# Editing a minibinder against an SMI1-KNR4 cell-wall protein

The target is an SMI1-KNR4 cell-wall protein from Roseobacteraceae.

Target sequence: MHLTSIKNSYSKRYASEFGEPRGCSERDVTILEQSLGRRLPAAYREYLLWMGNDKHGRLKGSDWFLSDVLENTAALPELLSENEISIDQLDDLFCFFMHQGYMAAWFDLSQTSDDPECFFFSEGNDAEEVEGPKMFSDFLKKELGL

Starting binder: RRERRVRMAIRLAEGLLFQDIDDEYIERDLEALRNRSGIPGEDLAAMVARGRAGGEEIRRRLLAEFKRRLAEALAR

Folding the sequences together gives this model.
Amino acid sequence: MHLTSIKNSYSKRYASEFGEPRGCSERDVTILEQSLGRRLPAAYREYLLWMGNDKHGRLKGSDWFLSDVLENTAALPELLSENEISIDQLDDLFCFFMHQGYMAAWFDLSQTSDDPECFFFSEGNDAEEVEGPKMFSDFLKKELGL
Amino acid sequence: RRERRVRMAIRLAEGLLFQDIDDEYIERDLEALRNRSGIPGEDLAAMVARGRAGGEEIRRRLLAEFKRRLAEALAR
């Protein structure tokens, strides 16, 4: 659906090295949505079903996976506030990627888009500014090295 | 406060020594570790190179030494 091109490119580029990605079950994604009290965007849901449990694959070493995202989201406000980044509706943010607590990407769950706009921040970059917006699918494609 | 900074430095060193992380992140994590620890970048790079080439016992010793240096650096 939203990730068909990315999945095809991934298979051509990485399947011989990493094999089939490990996705989450529909039930696991539903439990996450129930825990959030919110529906996830269709493209991100598709990502979780495709690669959401692929801890030893291409995205290894960072917190991209189903088991990470609630803790990521809980940790995001501290990262932003310590870097003097003010966001009015922190409760709407979902942090789908974090790396070692200093680098994060998130999108706003109040969006109705199937492929949401997301934002990125890392401590220690020259500008130390929030980057974005960028479509989630485009961010994912770039981080996969595609 | 420096407590989060210390926790993040230790977490970074643990990741660099023990986790199978993408080569792209190694350089970024080393820079982040230098910034948080104040330890010279070449010392940190040497530690990580030795740890990743060595076995688990060497990695544990390197982490313990890193924690000692970190405590000394932050006490100044």
């Amino acid at each position: 659906m939203h990730l068909t091109s990315i999945k095809n490119s991934y298979s051509k580029r990485y399947a011989s090295e990493f094999g089939e990605p490990r996705g989450c079950s529909e039930r696991d994604v539903t439990i996450l949505e129930q825990s959030l009290g919110r529906r996830l965007p269709a493209a991100y849901r598709e990502y979780l079903l495709w690669m959401g449990n692929d801890k030893h694959g291409r995205l290894k070493g960072s917190d991209w996976f189903l088991s990470d995202v609630l803790e990521n989201t809980a940790a995001l406000p501290e990262l932003l506030s310590e870097n003097e980044i003010s966001i009015d509706q922190l409760d709407d943010l979902f942090c789908f990627f974090m790396h070692q607590g200093y680098m994060a990407a998130w999108f706003d769950l109040s969006q109705t888009s199937d492929d949401p706009e997301c934002f990125f921040f890392s401590e220690g970059n020259d500008a130390e500014e929030v980057e974005g917006p960028k479509m989630f699918s485009d961010f994912l494609k770039k981080e996969l090295g595609l | 406060r420096r407590e989060r900074r210390v926790r993040m430095a230790i977490r970074l060193a643990e990741g660099l020594l023990f986790q199978d992380i993408d080569d792209e992140y190694i350089e970024r994590d080393l820079e982040a570790l230098r910034n948080r620890s104040g330890i010279p970048g070449e010392d940190l790079a040497a530690m990580v190179a030795r740890g990743r080439a060595g076995g688990e016992e060497i990695r544990r010793r390197l982490l313990a030494e890193f924690k000692r240096r970190l405590a000394e650096a932050l006490a100044r």

All structures and binding changes here are computed predictions, unconfirmed by measurement.

## Step 1

Q: Is R11->F/L12->I/R28->E predicted to improve binding?

A: No, it makes binding worse. In the starting binder, R11 forms a salt bridge with target D63, L12 lies against target Q100 and Y102, and R28 against target M103. The variant has no reliable docked structure, so no single edit can be blamed. The starting binder remains the current lead.

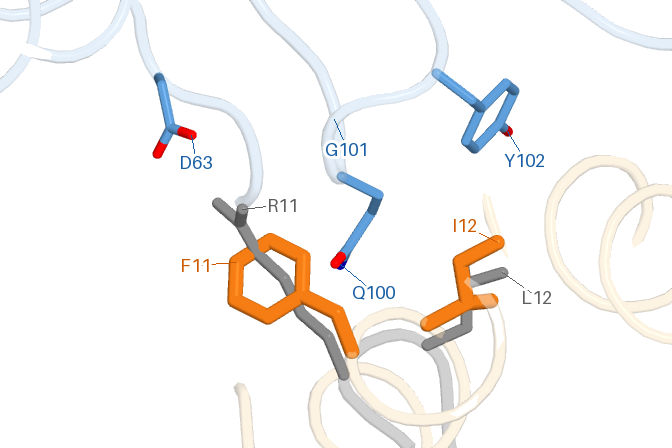
R11->F/L12->I near target D63, Q100 and Y102, with old side chains gray, new ones orange and target residues blue. Here and below, any dashes link polar atoms that lie close in one sampled model; the text follows the consensus of the predictions, so the two can differ.

## Step 2

Q: What consequence does D20->N/I21->F/E31->M have for predicted binding?

A: It weakens. Before the edits, the binder's loop pairs D20 with target K60 and rests I21 on target G61, while E31 in helix 2 has no lasting contact. This variant cannot be placed confidently either, leaving the cause open.

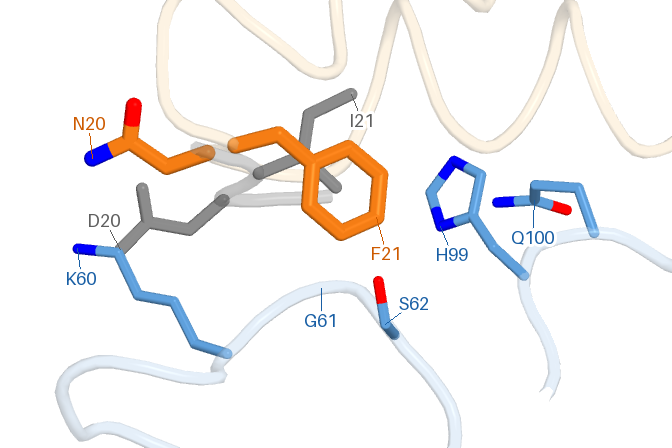
I21->F/D20->N, overlaid on the earlier pose, near target K60, G61 and H99.

## Step 3

Q: Is predicted binding lower or higher after D22->S/Y25->F/R36->M?

A: Higher, and this becomes the current lead. Binder F25 keeps the tyrosine's contacts with target H99 and M103 and adds F97, a largely nonpolar patch that may suit a ring without a hydroxyl. Binder S22 gives up a salt bridge with target R58, and M36 gives up one with E123 while still lying against it and Y102. Elsewhere, binder R4 and R28 gain salt bridges with target E78 and E143, respectively, and R11 loses D63. The three edits share the credit.

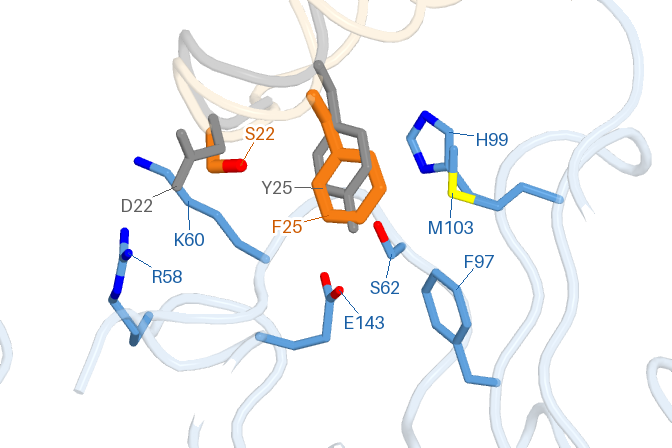
Y25->F/D22->S near target R58, F97, H99 and M103.

## Step 4

Q: Is R28->Y expected to help or hurt?

A: It hurts. The tyrosine in helix 2 still contacts target M103, but cannot replace the salt bridge to target E143, the likely reason for the drop. Binder E31 also ends up near the like-charged target D126.

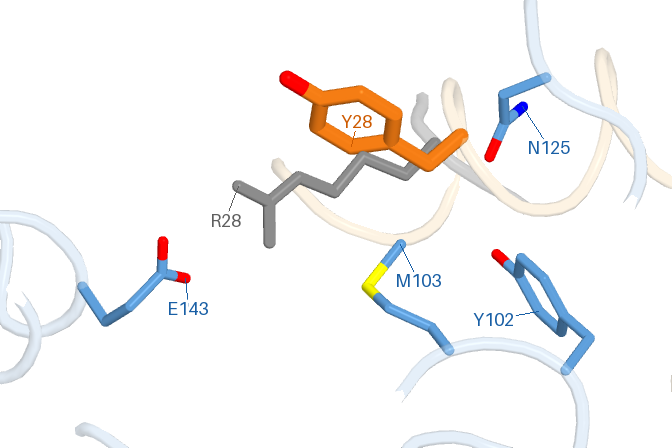
R28->Y near target M103 and E143.

## Step 5

Q: What is the call on M8->Q: keep, cut or indifferent?

A: Indifferent; predicted binding is flat. In helix 1, packing on target G101 gives way to a hydrogen bond with the backbone of target Q100, apparently an even trade. The current lead keeps M8.

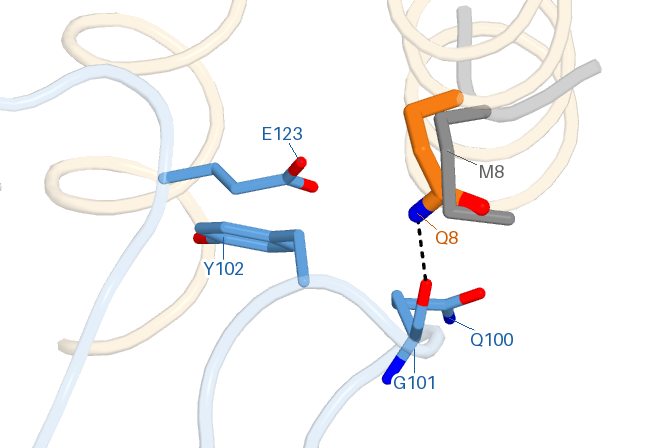
M8->Q near target Q100, G101 and Y102.

## Step 6

Q: Does G15->A improve predicted binding?

A: No, it is roughly neutral and is left out. The added methyl in helix 1 turns a glancing contact with target Q100 into packing, but binder E24 also comes near the like-charged target E143.

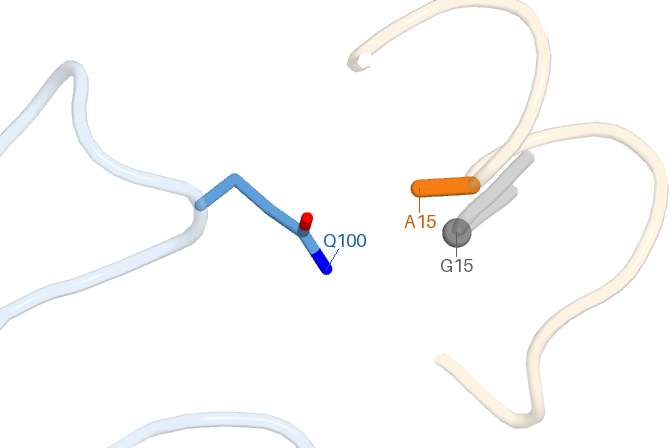
G15->A beside target Q100.

## Step 7

Q: What does L44->I do to modelled binding?

A: Essentially nothing, so L44 stays. Neither side chain at this helix 3 position makes steady contact with the target.

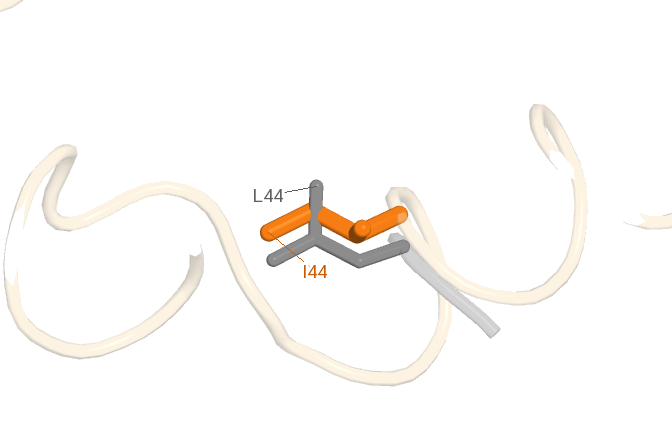
L44->I, with no target residue close enough to draw.

## Step 8

Q: Is binding expected to be lower or higher after R28->Q?

A: Lower. Glutamine only grazes target Y102 and M103 and loses the salt bridge with target E143. Both an aromatic and a polar replacement fall short, suggesting that the positive charge matters here.

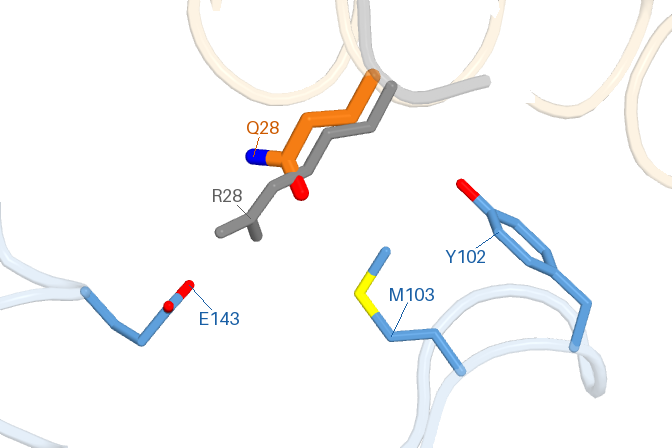
R28->Q near target Y102, M103 and E143.

## Step 9

Q: Does I21->R help or hurt predicted binding?

A: It hurts. The binder's loop isoleucine only brushes target G61, whereas arginine lies against target Q100. However, binder M36 loses contact with target E123, and binder E31 approaches target D126. These distant shifts suggest a less favorable fit overall.

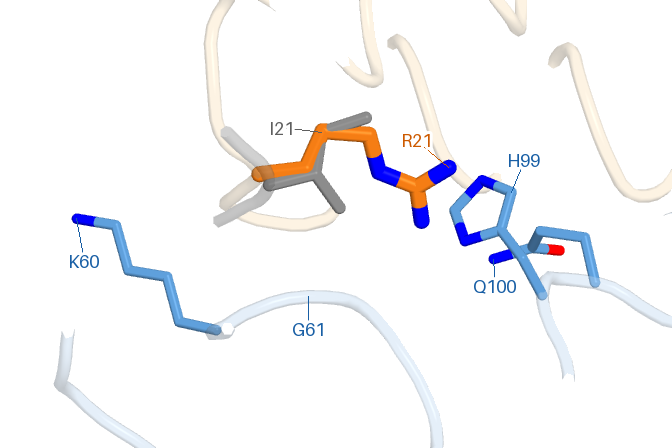
I21->R near target K60, G61 and Q100.

## Step 10

Q: Keep, cut or indifferent on L12->E?

A: Indifferent; computed binding holds level, and L12 stays. Leucine in helix 1 contacts target Q100 and Y102, while glutamate hydrogen-bonds to H99 and Y102. Binder S22 gains hydrogen bonds to the target backbone, but F25 loses target F97, H99 and M103. Gains and losses may cancel.

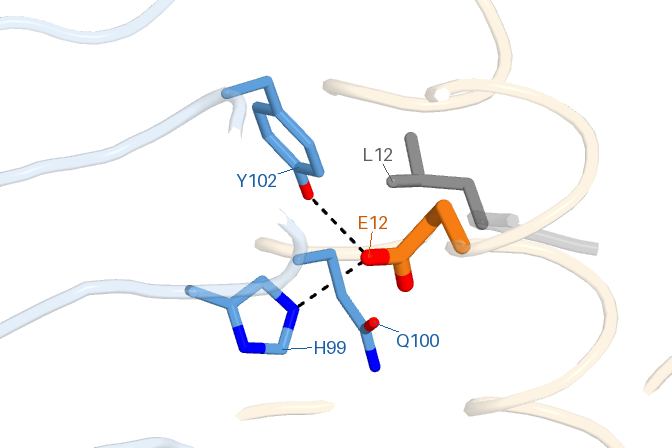
L12->E near target H99, Q100 and Y102.

## Step 11

Q: Is E31->R predicted to strengthen binding?

A: No, it makes little difference and is not retained. Arginine could in principle pair with target D126, but it only skims that residue and target G124, forming no salt bridge.

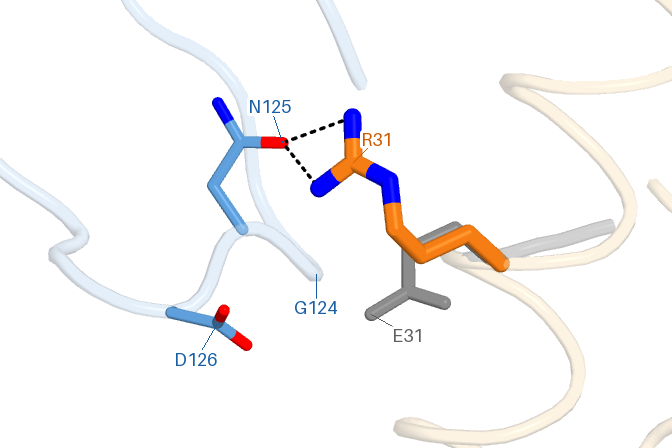
E31->R near target G124 and D126.

## Step 12

Q: What consequence is predicted for R4->K?

A: Binding becomes weaker. Arginine in helix 1 bridges target E78 and E123, contacts L79 and E82, and hydrogen-bonds to the G101 backbone. Lysine pairs with target E82 and E123 but loses the rest, and binder R7 also loses E78. Charge alone seems insufficient: arginine's broad guanidinium group can engage more partners at once.

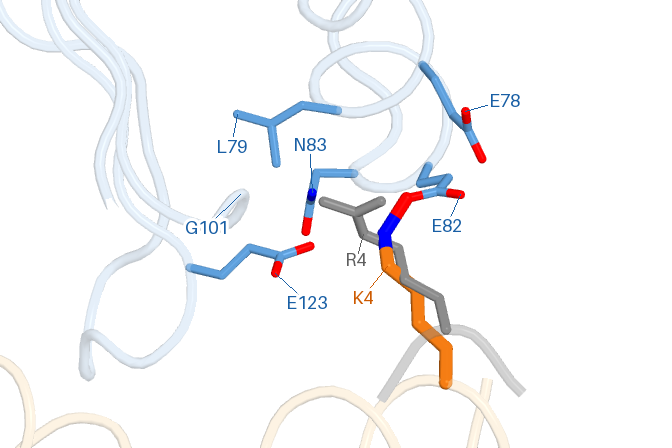
R4->K near target E78, E82, G101 and E123.

## Step 13

Q: Is modelled binding lower or higher after A13->V?

A: Higher, so V13 joins the current lead. Neither residue at this helix 1 position steadily touches the target, and the one new interaction is a like-charge approach of binder E24 to target E143. The contacts do not explain the gain.

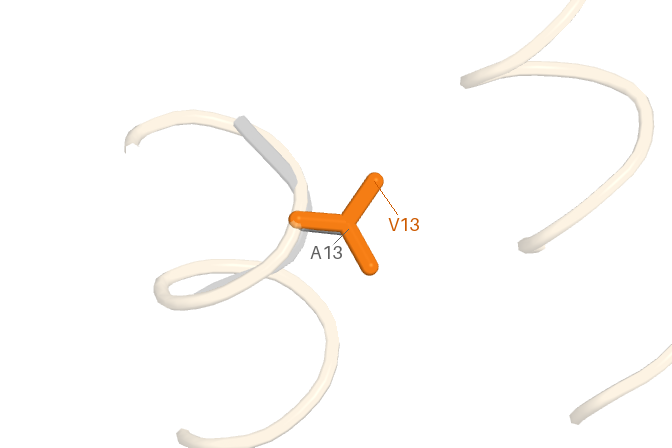
A13->V, with no target residue close enough to draw.

## Step 14

Q: Is E24->I predicted to help or hurt?

A: It helps, and is carried forward. Glutamate in helix 2 pairs with target R58 but sits near the negative target E143. Isoleucine packs against R58 and removes that repulsion, which plausibly outweighs the lost salt bridge. Binder S22 also gains hydrogen bonds to the backbone of target R58 and K60, although F25 loses contact with M103.

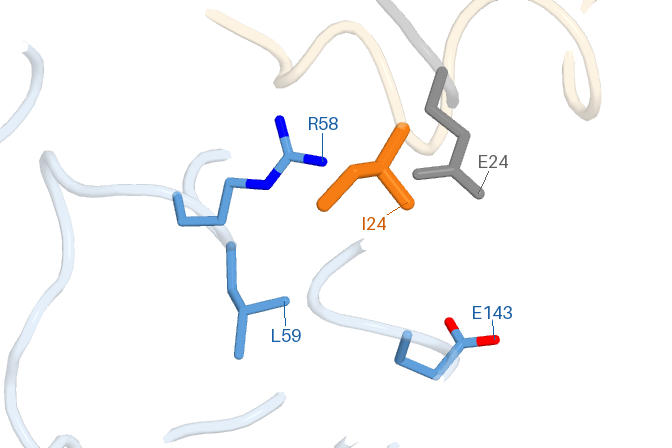
E24->I near target R58, L59 and E143.

## Step 15

Q: What is the call on D20->N?

A: Indifferent; predicted binding barely moves, and D20 stays. Asparagine still rests against target K60 without the salt bridge, so that charge pair appears dispensable. This hints that the other edits drove the loss in step 2, though the current lead has since changed.

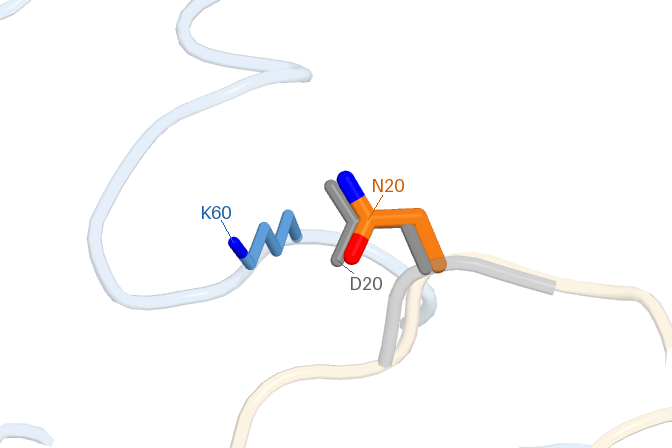
D20->N beside target K60.

## Step 16

Q: Does R5->F/R7->E/F25->M improve computed binding?

A: No, it worsens it. Binder positions 5 and 7 lose their salt bridges with target E128 and E78, respectively. Binder F25 contacts target L59, S62, F97 and H99, whereas methionine reaches only H99 and M103. Binder R4 also swaps its E78 salt bridge for E82. Lost charge pairing and lost aromatic packing could both contribute.

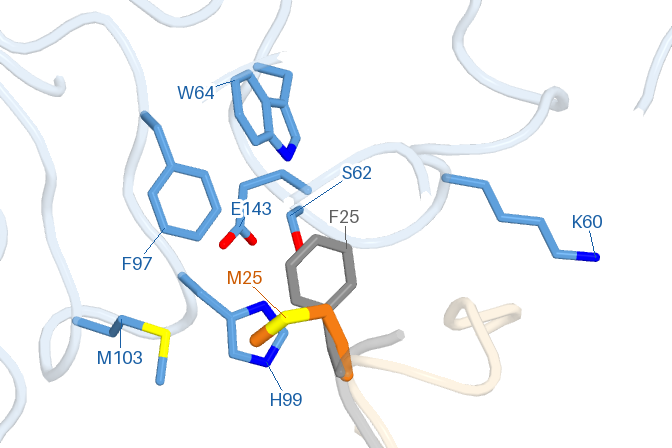
F25->M near target S62, F97, H99 and M103.

## Step 17

Q: What does E3->A/M8->Q/L44->I do to predicted binding?

A: It stays about the same, and the edits are not adopted. Binder positions 3 and 44 have no steady target contact before or after. Q8 trades methionine's contact with target Y102 for a hydrogen bond to the Q100 backbone, echoing step 5.

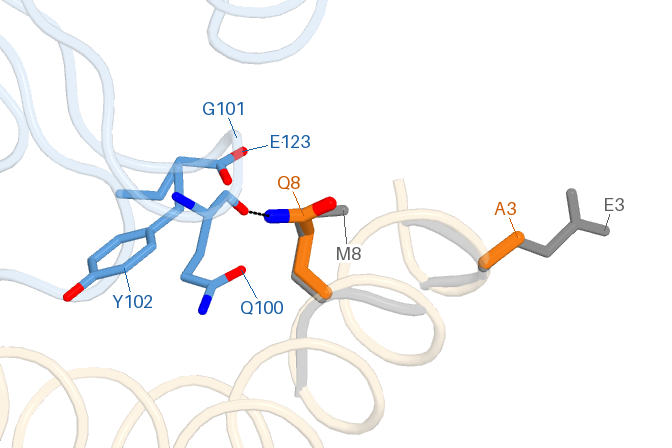
M8->Q/E3->A with target Q100, G101 and Y102.

## The resulting design

The best design is the one from step 14, carrying A13->V/D22->S/E24->I/Y25->F/R36->M. It is predicted to bind far better than the starting binder, with a confidently modelled interface.

Final binder: RRERRVRMAIRLVEGLLFQDISDIFIERDLEALRNMSGIPGEDLAAMVARGRAGGEEIRRRLLAEFKRRLAEALAR

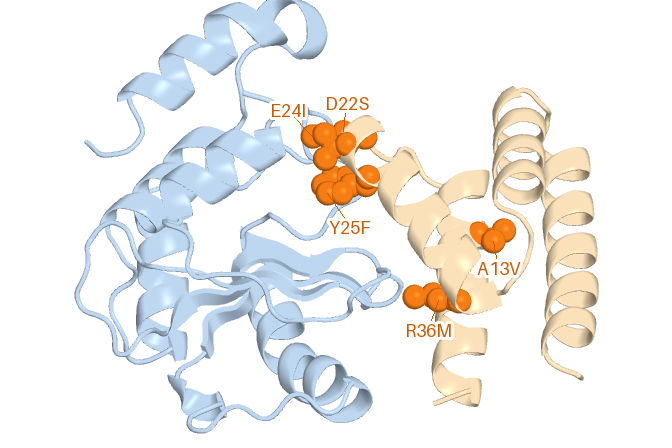
The whole complex, with the target pale blue, the binder pale orange and side chains that differ from the start as orange spheres.

## What this target wants

The predictions favor arginines facing the target's acidic residues. Binder R4 engages target E78, E123 and the G101 backbone, while binder R28 pairs with E143 and lies against M103. Binder R5 and R7 add salt bridges, though neither is tested alone.

Between these charged sites, the predictions favor mostly nonpolar packing. Binder F25 sits against target L59, S62, F97 and H99, and I24 against R58. Binder M8, L12, A32 and M36 surround target Y102, with D29 hydrogen-bonding to it and H99, while the small, polar S22 bonds to the backbone of target R58 and K60. The support for S22, F25 and M36 comes from a combined edit. Binder V13 is favored for reasons the contacts do not reveal, and positions 8, 12, 15, 20, 31 and 44 tolerate the single edits tried.

In the binder, the predictions argue against lysine at 4, an uncharged residue at 28, arginine at 21, and an acidic side chain at 24 close to target E143.